The target is the epsilon subunit of a bacterial F0F1 ATP synthase, with the sequence: MSHAKAANLHLTFSTPAGSVFDDRVEAVFCKALDGHMALYKGHAPLLSVLSKGLLRLMLPGKDEPVIYETHEGILSVRPHKVKIFSTHAVLFDEDTVTDPHPSTYVW

The starting binder is a 93-residue miniprotein, with the sequence: EEEEEEEEEEEEELRRYFSEFSDLVIKILEKIPGRLTAKSAPFLIEILEDWKEEIESSPDKEINAEEIATLRAMIRALRRLLRRKLREERRRR

Computed backbone of the complex, before any changes:
Amino acid sequence: MSHAKAANLHLTFSTPAGSVFDDRVEAVFCKALDGHMALYKGHAPLLSVLSKGLLRLMLPGKDEPVIYETHEGILSVRPHKVKIFSTHAVLFDEDTVTDPHPSTYVW
Amino acid sequence: EEEEEEEEEEEEELRRYFSEFSDLVIKILEKIPGRLTAKSAPFLIEILEDWKEEIESSPDKEINAEEIATLRAMIRALRRLLRRKLREERRRR
């Protein structure tokens, strides 16, 4: 049917410096106090502490995730909204890694 | 009688867990106040309001009363900080 219904989850992601990301997402993958979490539309209300690690954002219409390296933070989850405030965040650049091309592992 | 002691111990562990959770949030937030701006403080306040709302609506809110009071105090302090930052921005214009 319509491609316009691909994503209905909004993420606001901020640090003390300001907004880092504020847009629709298909999914958020993060490390929280209780372990690794995958957050999709419809997730039950949840409060947690974000652990230092990687925050992966799956964007509508994109095959590759947007990835941030984060420090500790706090988060709130609602069925249509995720809010994250982290003490520090930088965009994770996989192109600076000297590892082999990722496609060599997909078999 | 032993069952009553086990229930009291479990309630005590639950209270300690929630207290440790609030302490962890406070430790994270203690590193922030000098870095907050009029642009970033509202984002933090929104999350803390969501936390307060969720805990207040929980069946276990009796257990969480100390956490709710702590969150209220933190939100008040952040709102005072935000008002001060906004006044400073207006005076610099």

The site lies mainly on the target's strands, where Leu47, Val49, Ile74 and Phe85 form a nonpolar surface, bordered by Pro16 on a loop and by the polar Ser76, Arg78 and Lys83. The binder covers it with helix 1, helix 2 and the loop between them. All structures and effects on binding described here come from computation, not experiment. Each design is compared with the parent sequence, meaning the best one found up to that point.

The first design, I28L/E46A, is predicted to have greatly decreased affinity for the target. In the parent, Ile28 of helix 1 rests against the target's Glu72 and Gly73, while Glu46 of helix 2 only grazes Lys83. The variant cannot be placed reliably on the target, so its contacts are unknown. Altered branching at position 28 or the lost charge at 46 could be responsible, and neither replacement is kept.

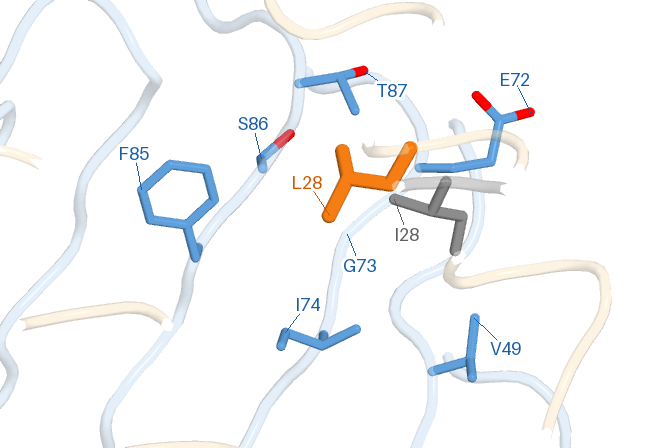
I28L, with the variant laid onto the earlier pose, shows the old side chain in gray, the new one in orange and target residues including Glu72, Gly73 and Ile74 in blue. In every panel, a dashed line is a polar contact in that particular model; the text goes by what most predictions agree on, which may be fewer bonds.

The calculations indicate that F21M favors complex formation. Phe21, in helix 1, lies against the target's Ser48 and Val49, whereas Met21 reaches Leu47. The binder's Ile47 also loses touch with target Leu75, so the gain is not obvious from the contacts. A slender, flexible nonpolar chain may fit here more easily than a rigid ring. This variant becomes the parent sequence.

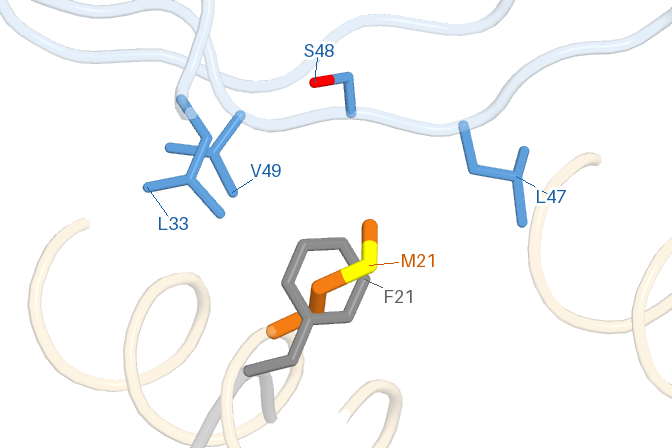
F21M is shown beside target residues Leu33, Leu47, Ser48 and Val49.

The expected effect of L44I/W51A on affinity is strongly detrimental. Both positions are in helix 2. Leu44 ordinarily sits on the target's Ile74 and Phe85, and Trp51 covers Leu47 and Ser48 while hydrogen bonding to the backbone of Leu75. With both replaced, the model finds no dependable binding arrangement, and the damage cannot be divided between them. The parent is retained.

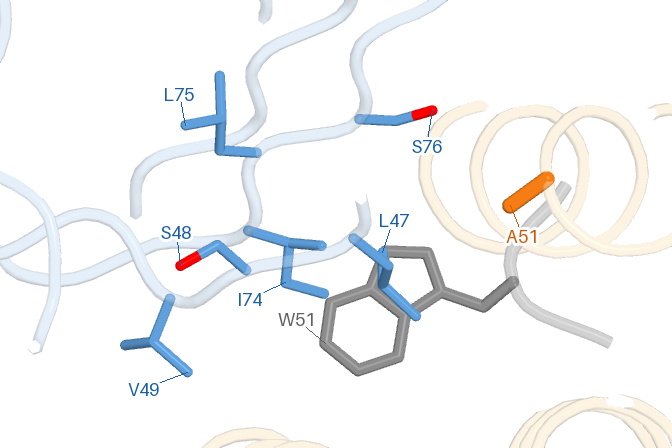
W51A, from the L44I/W51A design, is shown with target residues Leu47, Ser48, Ile74 and Leu75.

What W51A does by itself is sharply reduce predicted binding. Alanine still touches target Leu47, but gives up Ser48 and the hydrogen bond to Leu75. Other contacts disappear too: binder Leu44 with Ile74, Asp50 with Arg78, and Ile55 with Leu47. Tryptophan offers a broad nonpolar face and a hydrogen bond donor in one side chain, and it probably seats the surrounding stretch of helix 2. Trp51 stays.

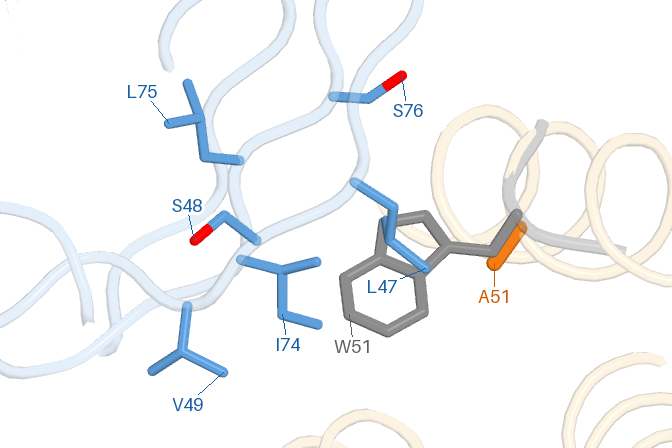
The single replacement W51A is shown near target residues Leu47, Ser48, Val49 and Leu75.

The Y17A/I32V variant, modelled in complex with the target, appears to be a stronger binder. In helix 1, Tyr17 only brushes target Leu47, and Ala17 lies lightly near Leu33, Leu47, Ser48 and Val49. In the loop, Ile32 contacts Pro16, Phe85 and Thr87, but Val32 has no lasting partner.

The wider changes suggest that helix 1 has shifted. The binder's Val25 leaves Ile74, and Ile28 leaves Glu72 and Gly73. Nearer the start of the helix, Glu20 meets Val49 and Arg16 forms a salt bridge with Asp34, although Glu13 also approaches that like charge. Smaller side chains may allow the helix to settle more favorably, but neither replacement can be credited alone. Both are carried forward.

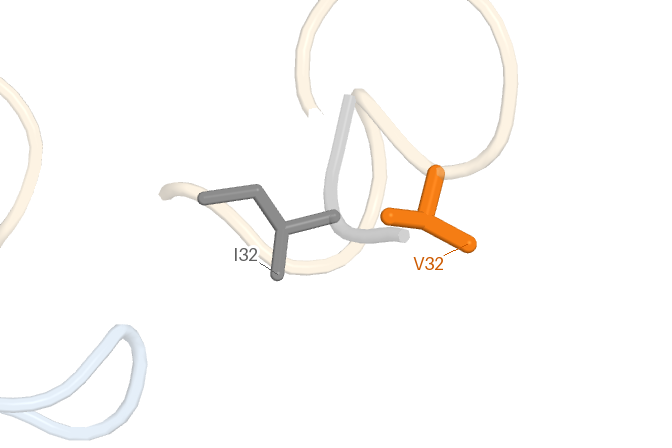
I32V is shown with the old binder laid onto the new pose, and no target residue is near enough to be drawn.

Within this new parent, A17L/M21W decreases the predicted affinity. Ala17 had been close to the target and Met21 had come to rest on Ile74, yet neither larger side chain holds a steady contact. Binder Leu24 returns to Leu33 and Val49, and Ile28 to Glu72, as in the starting design. The contacts of Arg16 with Asp34 and of Glu20 with Val49 are lost. The added bulk seems to push helix 1 back toward its former position, and the design is set aside.

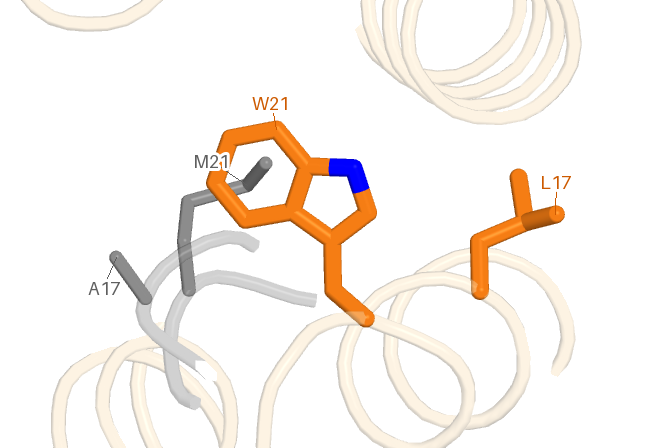
A17L/M21W is shown with the old binder laid onto the new pose, without any target residue close enough to draw.

According to the calculations, L24F/E54I favors association with the target. Leu24, in helix 1, touches the target's Glu72, Gly73 and Thr87, and phenylalanine keeps these while extending to Ile74 and Phe85. In helix 2, Glu54 lies on Leu47, and isoleucine adds Pro45 and Arg78. Binder Ile47 regains Leu75, while Ile28 leaves Thr87.

Both replacements plausibly bury more nonpolar surface. A flat ring can lie close over a glycine, which has no side chain to obstruct it, and isoleucine suits a leucine and proline patch better than a carboxylate does. Their separate shares are unknown, and the pair enters the parent sequence.

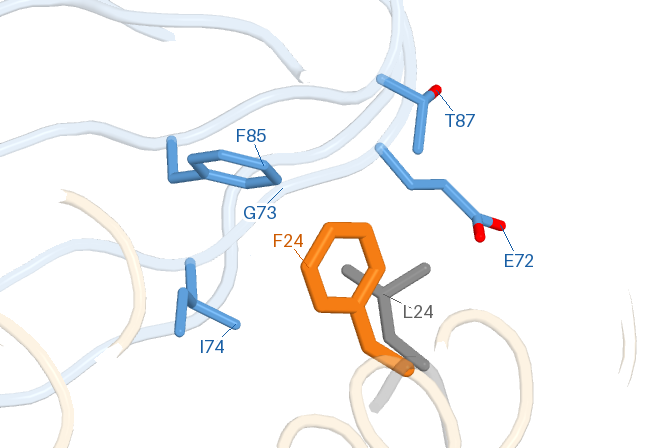
L24F is shown against target residues Glu72, Gly73, Ile74, Phe85 and Thr87.

No appreciable effect on affinity is expected from R35E. In the parent, this loop arginine makes only glancing contact with target Pro16, and glutamate does the same. Reversing a charge probably matters little when it has no charged partner across the interface. The parent is unchanged.

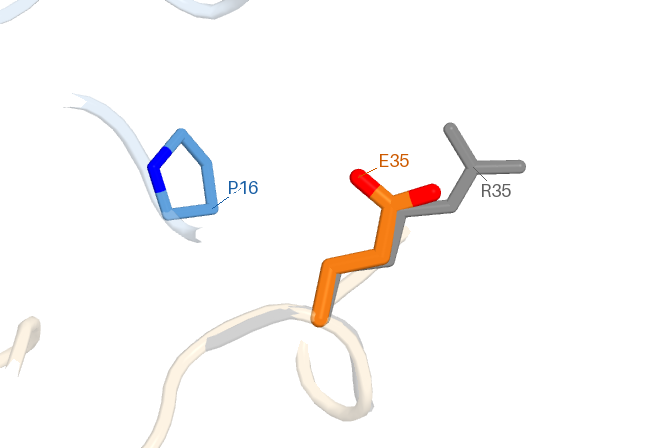
R35E is shown next to the target's Pro16.

F24L/W51A reduces predicted binding. Leu24 retains the target's Glu72, Gly73 and Thr87 but falls short of Ile74 and Phe85. Ala51 again keeps Leu47 without Ser48 or the backbone hydrogen bond. Binder Leu44 loses Ile74, Ile47 loses Leu75 and Asp50 loosens against Ser76. New contacts from Met21 to Leu47 and from Ile54 to Leu46 evidently do not compensate. Since W51A was costly alone, this result cannot establish the value of Phe24. Both aromatic residues are kept.

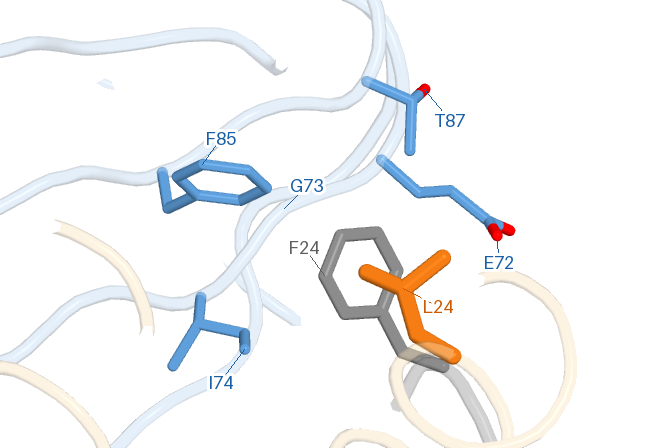
F24L is shown with target residues Glu72, Gly73, Ile74, Phe85 and Thr87.

In the modelled complex, the R35E/T37V variant seems no different as a binder. Both loop residues go from skimming target Pro16 to having no consistent contact. Binder Leu36 leaves Pro16 and Phe85, and Ser40 loses its hydrogen bond to the Pro16 backbone. Meanwhile Val32 meets Pro16, and Ile28 and Ser40 meet Phe85. The loop apparently has more than one comparable way to cover this edge of the site. Neither replacement is adopted.

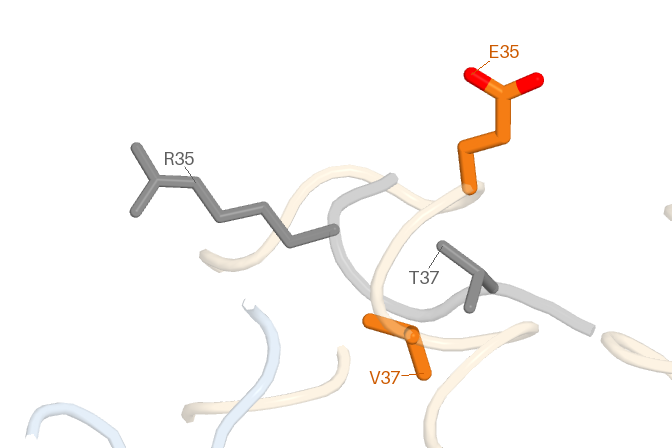
R35E/T37V is shown with the old binder laid onto the new pose, with no target residue within drawing range.

The P59A replacement is not predicted to alter affinity. Position 59 lies in a loop beyond helix 2, and neither residue engages the target in a sustained way. Alanine allows more backbone freedom than proline, but this seems unimportant to the interface. Pro59 remains.

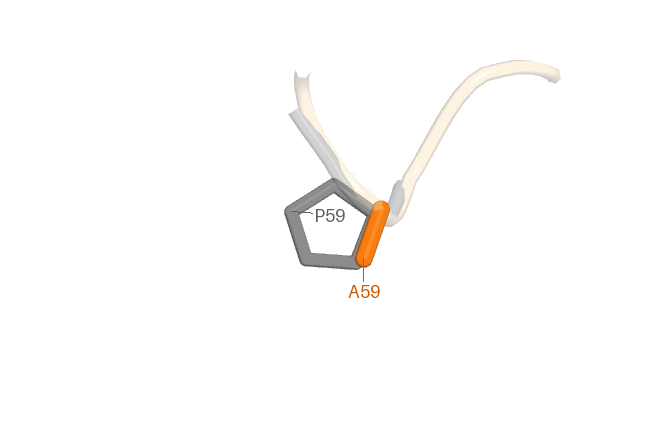
P59A is shown with no target residue near enough to appear.

The calculations indicate that M21K/I28E strongly disfavors complex formation. Met21 rests on target Ile74, whereas Lys21 merely grazes Val49. Ile28 lightly touches Phe85, whereas Glu28 lies on Thr87, close to the negative charge of Glu72. Binder Arg16 loses its salt bridge and Glu20 leaves Leu33, although Trp51 gains Ile74. The likely costs are a charge in place of nonpolar packing at 21 and repulsion at 28, in unknown proportions. The parent stands.

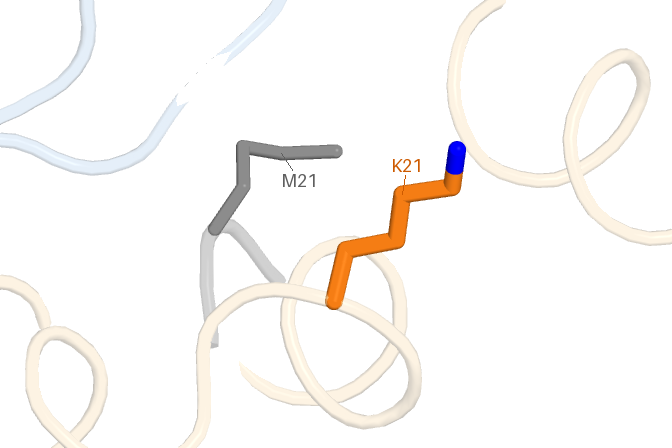
M21K is shown with the old binder laid onto the new pose, and no target residue lies close enough to be included.

For L44I alone, the expected effect on affinity is severely detrimental. Leucine spans the target's Ile74 and Phe85, but isoleucine reaches only Phe85. Binder Leu36 also loses Pro16 and Phe85, though that loss was tolerated in R35E/T37V. The two side chains are isomers, so shape is the probable explanation: isoleucine branches next to the backbone, while leucine carries its fork farther out, where it can meet both partners. Leu44 is retained.

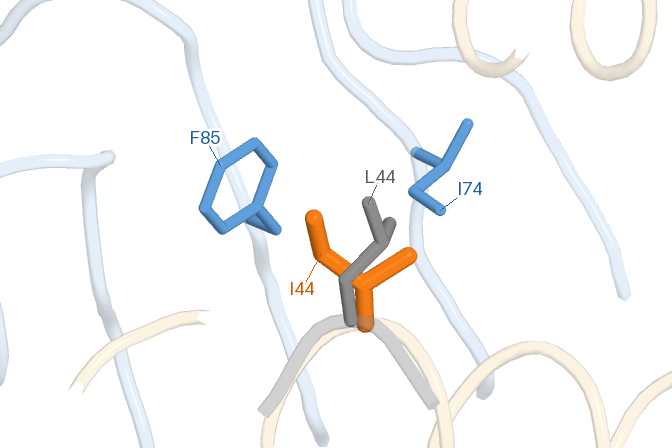
L44I is shown facing target residues Ile74 and Phe85.

What D50F/I55F does, in the model, is weaken binding. Asp50 of helix 2 hydrogen bonds to target Ser76 and forms salt bridges with Arg78 and Lys83. Phenylalanine lies against Leu47, Ser76 and Arg78 but can make none of those polar bonds. Position 55 touches Leu47 with either side chain. In addition, binder Glu53 loses its salt bridge to Arg78, Ile47 leaves Leu75, and Ile54 leaves Pro45. Loss of charge pairing is the likeliest cause, although Phe55 may contribute. The design is not taken forward.

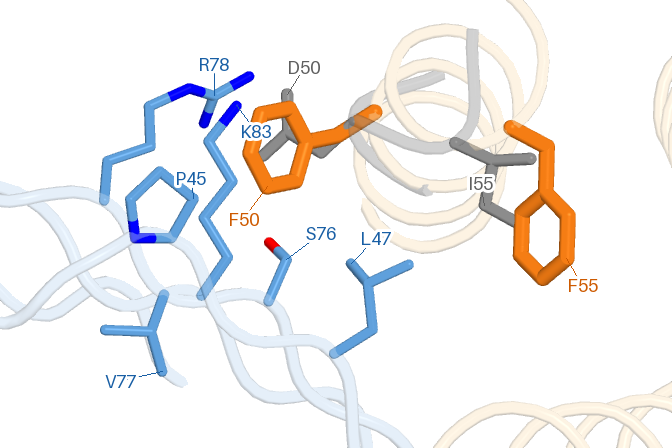
D50F/I55F is shown among target residues Pro45, Leu47, Ser76, Arg78 and Lys83.

The R16Y variant, as modelled, appears to bind about as well as its parent. Tyrosine preserves this helix 1 position's contact with target Leu33 but not the salt bridge to Asp34, and binder Ile28 gains contact with Phe85. The salt bridge may be worth little at the rim of the site, where water can compete for both charges. Arg16 stays.

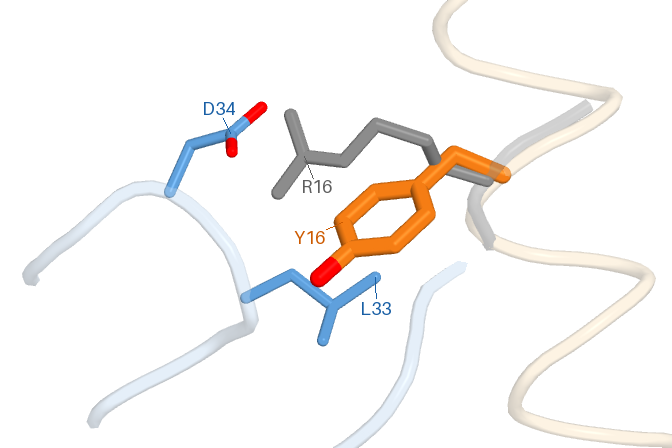
R16Y is shown beside target residues Leu33 and Asp34.

The F43M/L44Q change greatly decreases the predicted affinity. In helix 2 of the parent, Phe43 lies over the target's Ser14, Gly18 and Ser19, next to Leu44 on Ile74 and Phe85. The variant yields no trustworthy placement. A polar amide is probably ill suited to a nonpolar spot where even isoleucine fares poorly, but the part played by Met43 is unresolved. Neither replacement is kept.

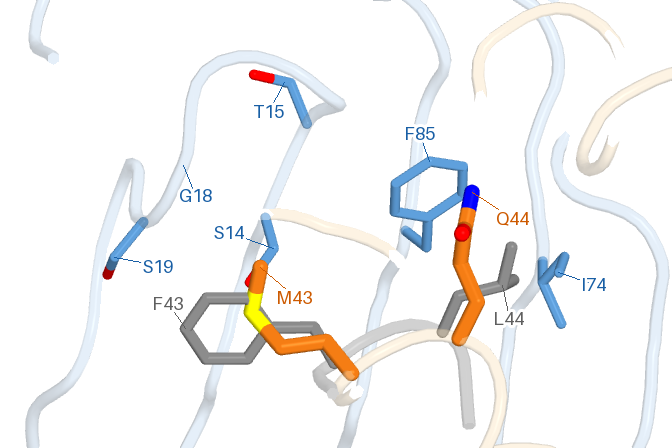
F43M/L44Q is shown with target residues Ser14, Gly18, Ser19, Ile74 and Phe85.

The best design overall carries Y17A/F21M/L24F/I32V/E54I. It is predicted to bind far better than the starting binder, and its interface is modelled with confidence. Its sequence is: EEEEEEEEEEEEELRRAFSEMSDFVIKILEKVPGRLTAKSAPFLIEILEDWKEIIESSPDKEINAEEIATLRAMIRALRRLLRRKLREERRRR

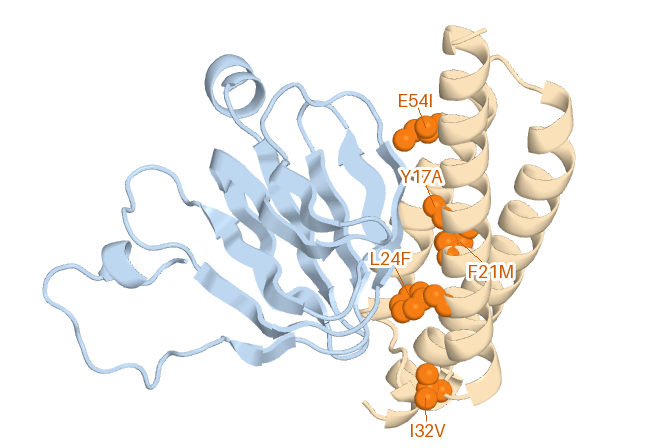
The whole final complex is shown with the target in pale blue, the binder in pale orange and the side chains that differ from the start as orange spheres.

For this target, the predictions favor a closely fitted nonpolar core on helix 2. The clearest requirements are leucine at binder position 44, spanning the target's Ile74 and Phe85, and tryptophan at 51, covering Leu47 and bonding to the Leu75 backbone. Binder Phe43 and Ile47 flank Leu44, though neither was tested alone. Beside this core, acidic residues at 50 and 53 complement the target's Arg78 and Lys83, while isoleucine at 54 covers Pro45 and Leu47.

On helix 1, the predictions favor flexible, nonpolar methionine at 21. With support only from paired replacements, they also favor a small residue at 17, an aromatic ring at 24 over the target's Gly73, and valine at 32 in the adjoining loop. Binder positions 16, 35, 37 and 59 tolerate the replacements tried. The changes to avoid are an altered shape at 44 and loss of the ring at 51, and probably also bulk at 17 and 21, charge at 21 or 28, and a nonpolar residue in place of Asp50.